Q: A phenylalanine sits among lysines on a helix of this target, a Dabb family protein from Chitinophagaceae. What binds there, and how do we know?

The target sequence: MKKTAYIFSLFASIVFANNLSAQTGSPLHLLRHIVIITFKTDSSGDSIKALDDTYTALSKSSLVKDFELGVNVSARDTALVKHVYVTTFASKDDMKGYSKNPEYARLFKLSLPIADDVTVVDYWVNK

The starting binder, a 64-residue minibinder: MTKEELAALEKELVAEFASILAEYNKAIANDDDDDDDDAWFSIIDRLERVSKKIFKAGPKPVVD

Co-folded model of the target and the binder:
Amino acid sequence: MKKTAYIFSLFASIVFANNLSAQTGSPLHLLRHIVIITFKTDSSGDSIKALDDTYTALSKSSLVKDFELGVNVSARDTALVKHVYVTTFASKDDMKGYSKNPEYARLFKLSLPIADDVTVVDYWVNK
Amino acid sequence: MTKEELAALEKELVAEFASILAEYNKAIANDDDDDDDDAWFSIIDRLERVSKKIFKAGPKPVVD
Repeated sequence: MKKTAYIFSLFASIVFANNLSAQTGSPLHLLRHIVIITFKTDSSGDSIKALDDTYTALSKSSLVKDFELGVNVSARDTALVKHVYVTTFASKDDMKGYSKNPEYARLFKLSLPIADDVTVVDYWVNK
Repeated sequence: MTKEELAALEKELVAEFASILAEYNKAIANDDDDDDDDAWFSIIDRLERVSKKIFKAGPKPVVD
């Protein structure tokens, strides 16, 4: 009964989430955006830092609820450097607005010469 | 069809990246409000996909 109502509501949100963005203040609907970048062996520390600094600058946007930068400590897959960027949004509309920041496009430009692989994971977090 | 063809492919992919980035910039310049979310995220998805192809077209890191 309550679960059936939630399923219907979630389906409506998925179909046109932009129309339901007025509900973005709910703490129960956080969007976690994870980017995992494995860097090429010849990538300079300065180039990697420039990318990290750009992510950090973007994280100061009022649209970002939380940001965490991780440096992988598991070196099982060779000596490749791997960073994890975890950005949390209150809604998909907030993630859309974040992606329209001019500095967001800079992430793609900075990663092109230095990334060996990029994995992106998005998921909803209940609180 | 190895080195020369891989270099040509990378050059093509970089040109495709630049074209999609131009679409990104045009969409921002024309954005009055909330345009179609599907169209916007399609641009982002295409930018991500071409970037991944560029990563794979370049030389693999040498592992010692």

A: The binder is modelled with two helices against that phenylalanine, target F108, and the surface around it. All structures and outcomes here are predicted, not measured. Each design is made from, and compared with, the best so far, called the baseline.

Q: Binder F41, in helix 2, rests on target K92, M95 and K96; P61, in the tail, has no steady contact. Classify the predicted effect of F41Y with P61Q on binding.

A: Decreased. Y41 keeps only K96, and Q61 finds no partner. The added hydroxyl may suit the greasy patch around M95 poorly, though neither mutation is tested alone.

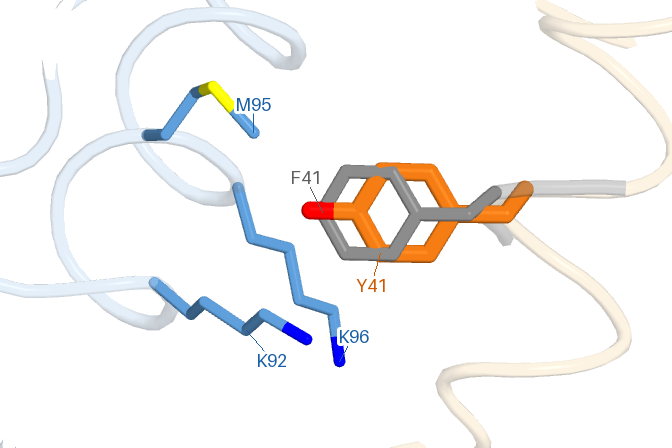
F41Y near target K92, M95 and K96, with the old side chain gray, the new one orange and target residues blue. Here and below, any dashes link polar atoms that lie close in one sampled model; some don't hold up in repeat predictions, and the text doesn't count them.

Q: Binder Y24, in helix 1, hydrogen-bonds to the backbone of target S99 and N101 and lies against Y104 and A105. L47, in helix 2, touches target F108. Estimate whether Y24N with L47Y improves, impairs or maintains binding.

A: Likely impairs it severely, and no reliable pose emerges. Asparagine may be too short to reach the target, and tyrosine too bulky beside F108.

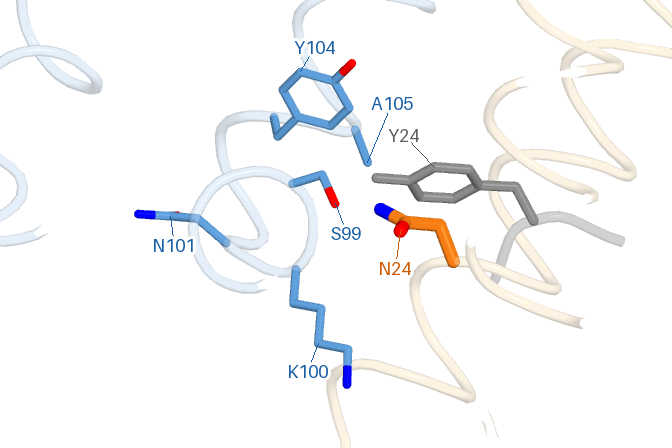
Y24N with target S99, K100, N101, Y104 and A105.

Q: In helix 2, binder K52 grazes target V118, while F55 covers L112, A115, D116 and V118. Describe the change in predicted affinity from K52Y with F55E.

A: It falls steeply, leaving the binder's placement uncertain. Glutamate would put a negative charge on a largely nonpolar patch beside target D116, a plausible cause, although Y52 could contribute.

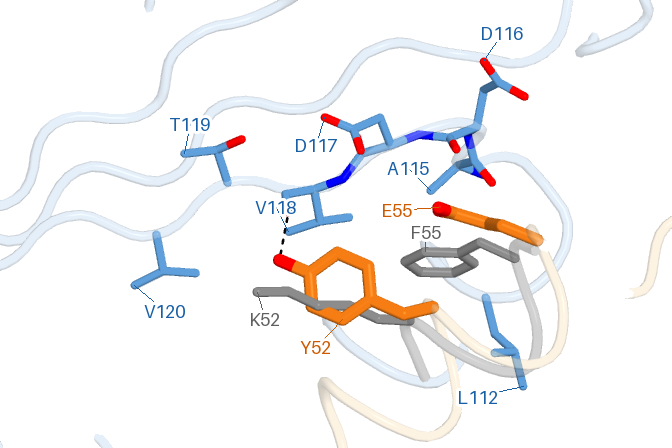
F55E and K52Y with target L112 and A115 through V120.

Q: Binder L21, in helix 1, leans on target K109. D37, in helix 2, forms a salt bridge with target K96 but lies near the like-charged D93. Suppose L21Y and D37V were present. Would this be a poorer binder?

A: Yes, a much poorer one is predicted, with no dependable pose. Valine cannot form the salt bridge and tyrosine may crowd K109, but their effects cannot be separated.

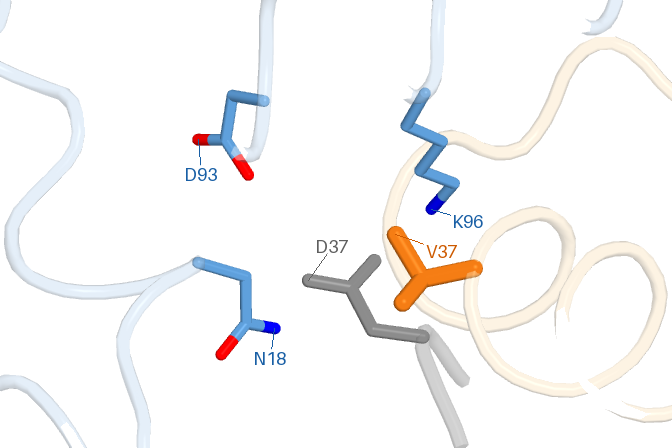
D37V, laid onto the baseline pose, near target D93 and K96.

Q: Binder D37 pairs with target K96, and I54, in helix 2, touches target L112. Tell me if D37W with I54R compromises binding.

A: Yes, predicted binding is badly compromised, and the complex is unresolved. Arginine would bring charge against a leucine, while tryptophan would add bulk among charged residues.

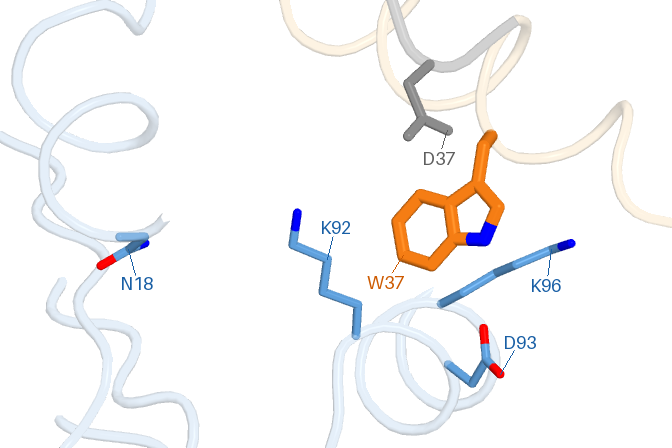
D37W near target K92, D93 and K96.

Q: Binder F41 sits on target K92, M95 and K96, and L47 on F108. Classify the predicted effect of F41W with L47W.

A: Greatly decreased, with no trustworthy placement. Both side chains stay hydrophobic, so the trouble may be too little room for one or both tryptophans.

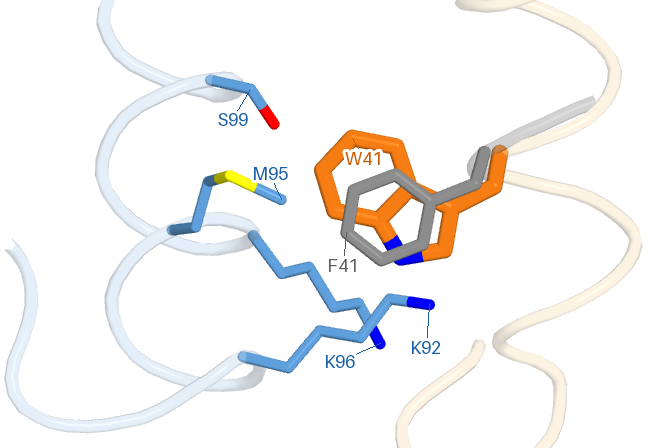
F41W, laid onto the baseline pose, with target K92, M95, K96 and S99.

Q: Binder A22, in helix 1, has no lasting contact; Y24 bonds to the target backbone and touches Y104 and A105. Estimate how A22K with Y24M affects binding.

A: Likely maintains it, and the baseline stays. M24 keeps Y104 and A105 but loses the hydrogen bonds, K22 remains free, and binder D34 gains a backbone hydrogen bond to target K96. A long side chain at 24 apparently can serve without a ring.

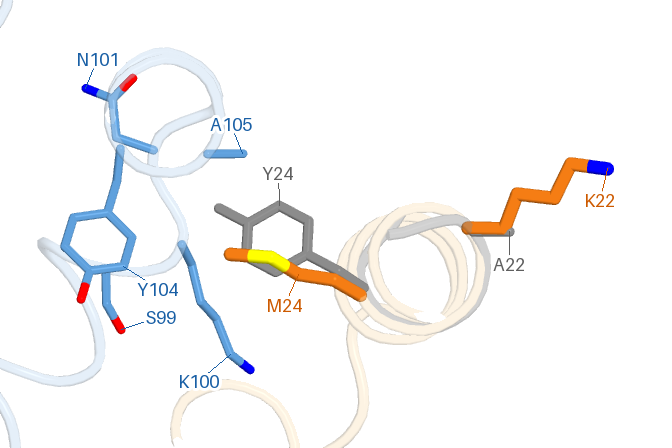
Y24M and A22K with target S99, K100, N101, Y104 and A105.

Q: Binder F55 covers target L112, A115, D116 and V118; V63, in the tail, has no stable partner. Describe the change in predicted affinity from F55G with V63I.

A: It falls, and the pose shifts. G55 only brushes target K40, A115 and D116, while I63 stays unengaged. Glycine probably leaves the patch uncovered and may loosen the helix.

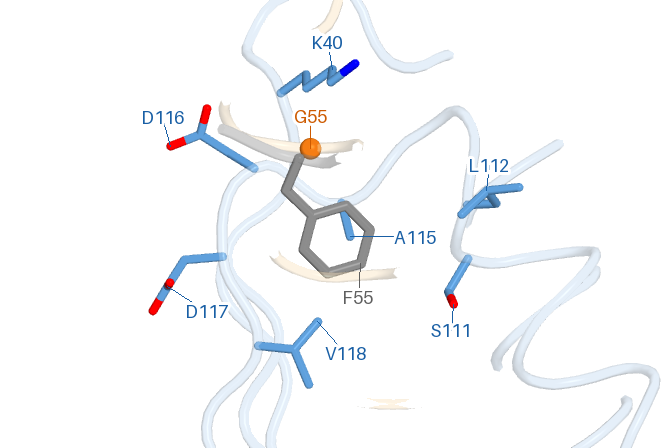
F55G with target K40, S111, L112 and A115 through V118.

Q: Binder Y24 bonds to the backbone of target S99 and N101, and S51, in helix 2, just reaches F108 and L112. Suppose Y24R and S51T were present. Would this be a poorer binder?

A: No, a better one is predicted, and it becomes the baseline. R24 gives up Y104 and A105, but hydrogen-bonds to the backbone of S99, K100 and N101 and lies along K100. T51 settles against F108 and L112. Binder I44 also gains target Y104, and F55 gains S111. Arginine's several donors suit backbone carbonyls, and threonine's methyl may fill a gap; either could help.

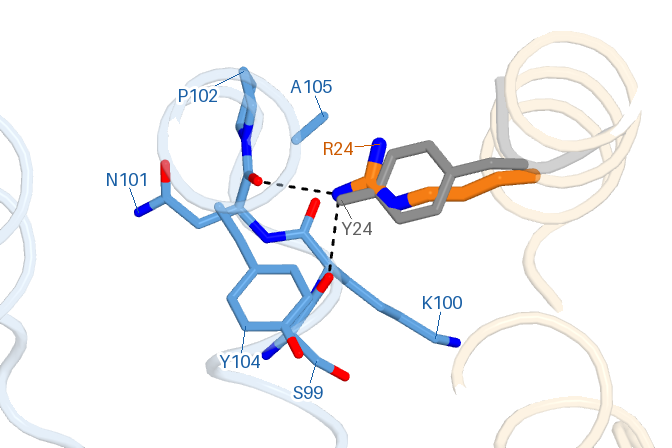
Y24R with target S99 through P102, Y104 and A105.

Q: Binder F17, in helix 1, meets target F108, K109 and L112, and F41 meets K92, M95 and K96. Tell me if F17L with F41I compromises binding.

A: Yes, severely in the prediction, which settles on no clear pose. Smaller aliphatic side chains may be unable to span what the rings cover.

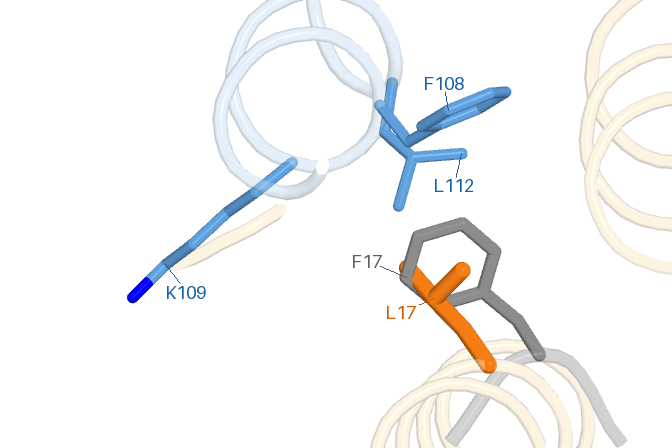
F17L with target F108, K109 and L112.

Q: Binder F17 spans target F108, K109 and L112, and L21 touches K109. Classify the predicted effect of F17L with L21I.

A: Greatly decreased. L17 reaches only L112, while I21 retains K109. Binder T51 loses target L112, and I44 picks up S99. Both designs containing F17L fare badly, suggesting that the ring matters, although each carries another mutation.

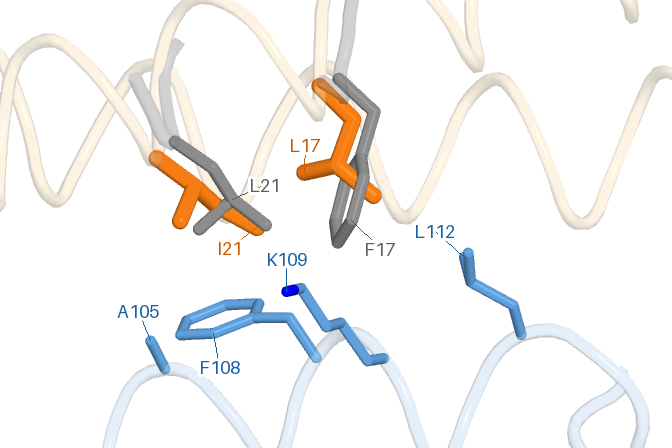
F17L and L21I with target A105, F108, K109 and L112.

Q: Binder P59 and K60, in the tail, make no steady contact. Estimate how P59L with K60R affects binding.

A: Likely improves it greatly, and both mutations enter the baseline. R60 forms a salt bridge with target D42 and lies against K40 and P113, despite K40's like charge. L59 skims K40 and L112. Binder V62 gains target P113, while L21 loses K109. Arginine may anchor the tail, and removing proline may let it bend into place.

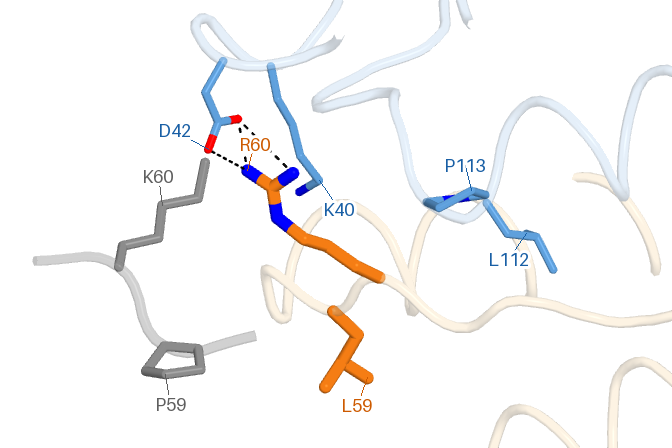
K60R and P59L, with the old binder laid onto the new pose, near target K40, D42, L112 and P113.

Q: Binder I28, in helix 1, rests on target K100, and L47 on F108. Describe the change in predicted affinity from I28E with L47I.

A: It falls sharply, and no convincing pose remains. Glutamate could pair with lysine, but may lose the packing along its carbon chain; isoleucine's earlier branch may also fit poorly against F108.

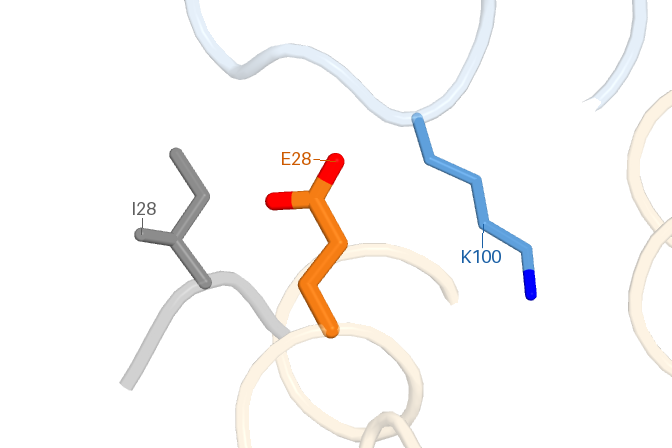
I28E beside target K100.

Q: Binder S42, in helix 2, has no regular contact, and T51 touches target F108 and L112. Suppose S42D and T51S were present. Would this be a poorer binder?

A: No, it is predicted to be about as good, and the baseline is kept. Binder D42 stays free, S51 makes only light contact, and L21 regains target K109. The threonine methyl seems dispensable here, hinting that R24 matters more in the earlier gain.

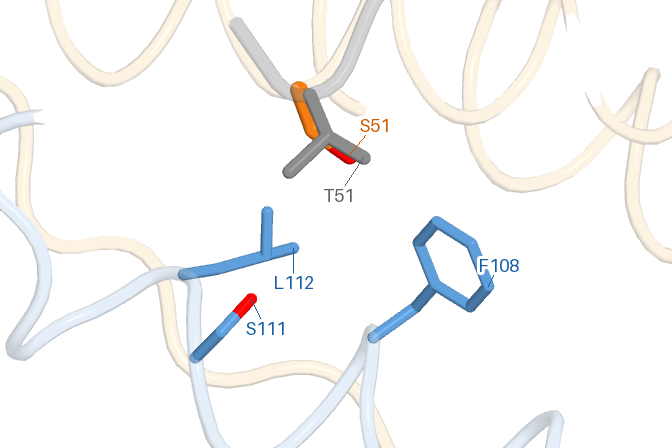
T51S with target F108, S111 and L112.

Q: Binder E48, in helix 2, lies against target F108, and L59 skims K40 and L112. Tell me if E48V with L59F compromises binding.

A: No, predicted binding is intact, though no better, so neither is kept. V48 still touches F108, and F59 remains peripheral. Position 48 probably contributes through its carbons more than its charge.

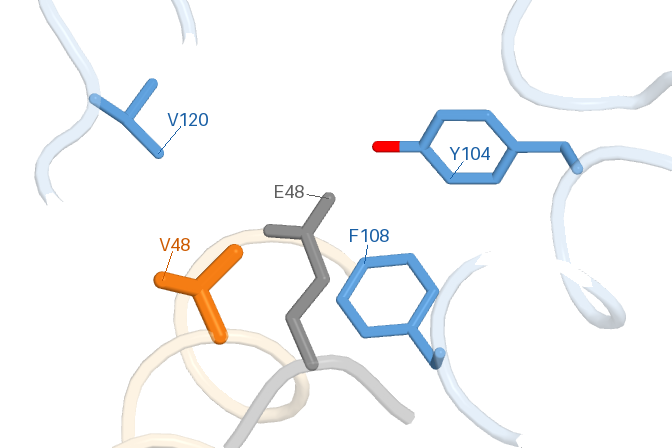
E48V with target Y104, F108 and V120.

Q: Binder D37 pairs with target K96, and F55 now covers S111, L112 and A115 through V118. Classify the predicted effect of D37E with F55D.

A: Greatly decreased. E37 loses the salt bridge yet stays near target D93, and D55 scarcely reaches K40, A115 and D116. Binder F41 loses target K92, and V63 loses L112. As with glutamate, an acid at 55 probably suits this nonpolar, acid-edged patch poorly.

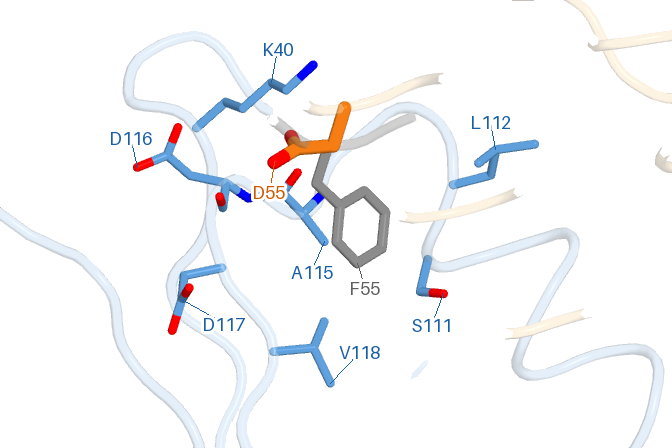
F55D with target K40, S111, L112 and A115 through V118.

Q: Binder F17 meets target F108, K109 and L112; R60 pairs with target D42 and touches K40 and P113. Estimate how F17W with R60Y affects binding.

A: Likely impairs it greatly. W17 keeps the same partners. Y60 touches K40 and hydrogen-bonds to D42, but the salt bridge and its P113 contact go; binder L59 adds a backbone hydrogen bond to K40. Losing the charge pair is a plausible cause, though tryptophan's bulk is not excluded.

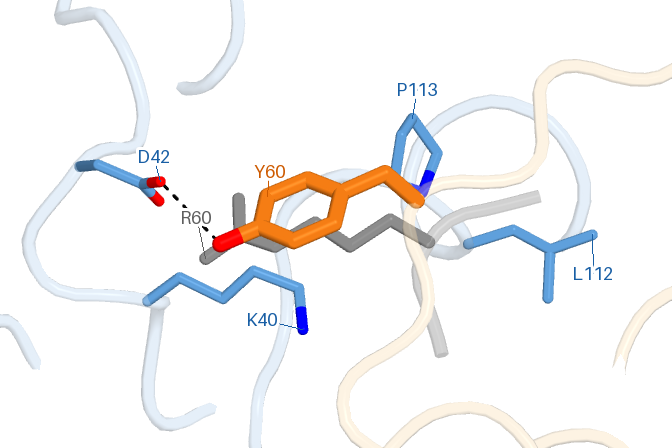
R60Y with target K40, D42, L112 and P113.

Q: Binder D37 sits between target D93 and K96, and F55 covers S111, L112 and A115 through V118. Describe the change in predicted affinity from D37H with F55V.

A: It holds steady, so the baseline stands. H37 trades the salt bridge for a hydrogen bond to D93 and contact with K92. V55 keeps A115, D116 and D117. Binder E48 gains target V120, while V62 loses P113. A smaller hydrophobe at 55 apparently suffices, at least with H37 relieving the repulsion from D93.

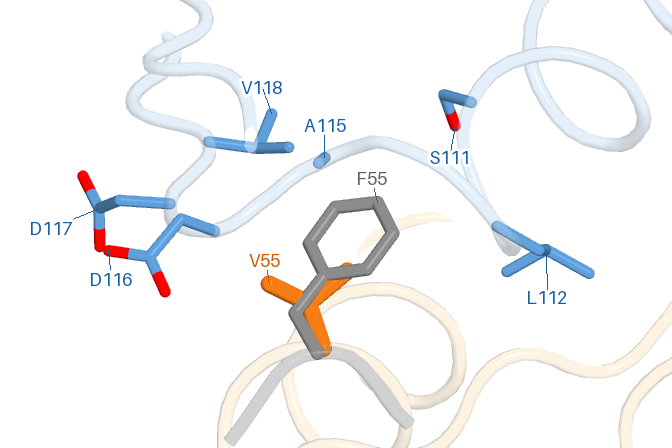
F55V with target S111, L112 and A115 through V118.

Q: Which design is best overall?

A: The one carrying Y24R, S51T, P59L and K60R, predicted to bind far better than the start, with a confidently modelled interface.

Its sequence: MTKEELAALEKELVAEFASILAERNKAIANDDDDDDDDAWFSIIDRLERVTKKIFKAGLRPVVD

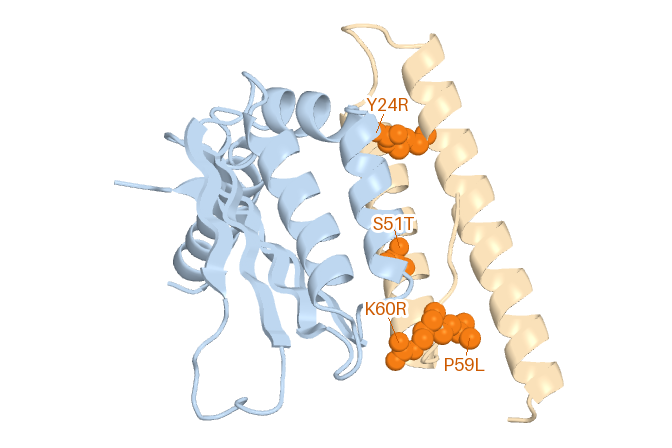
The final complex, with the target pale blue, the binder pale orange and side chains that differ from the start as orange spheres.

Q: What does this target want from a binder?

A: The predictions favor a hydrophobic face over target F108 and L112, built from binder F17, L47, I54 and a small residue at 51. Position 55 wants a nonpolar side chain beside target A115, either phenylalanine or, alongside H37, valine. Around target M95 through K100, the favored design keeps binder F41, W40 and I28, although W40 is never varied.

At the edges, the predictions favor a long side chain at 24, with arginine bonding to the target backbone, and arginine at 60 pairing with target D42. Position 37 accepts aspartate or histidine, and 22, 42, 48 and 59 tolerate the changes tried.

They disfavor acids or glycine at 55, charge at 28 or 54, leucine at 17, and the replacements tried at 41 and 47, whether larger or merely reshaped. Because the mutations come in pairs, each single-position preference remains an inference.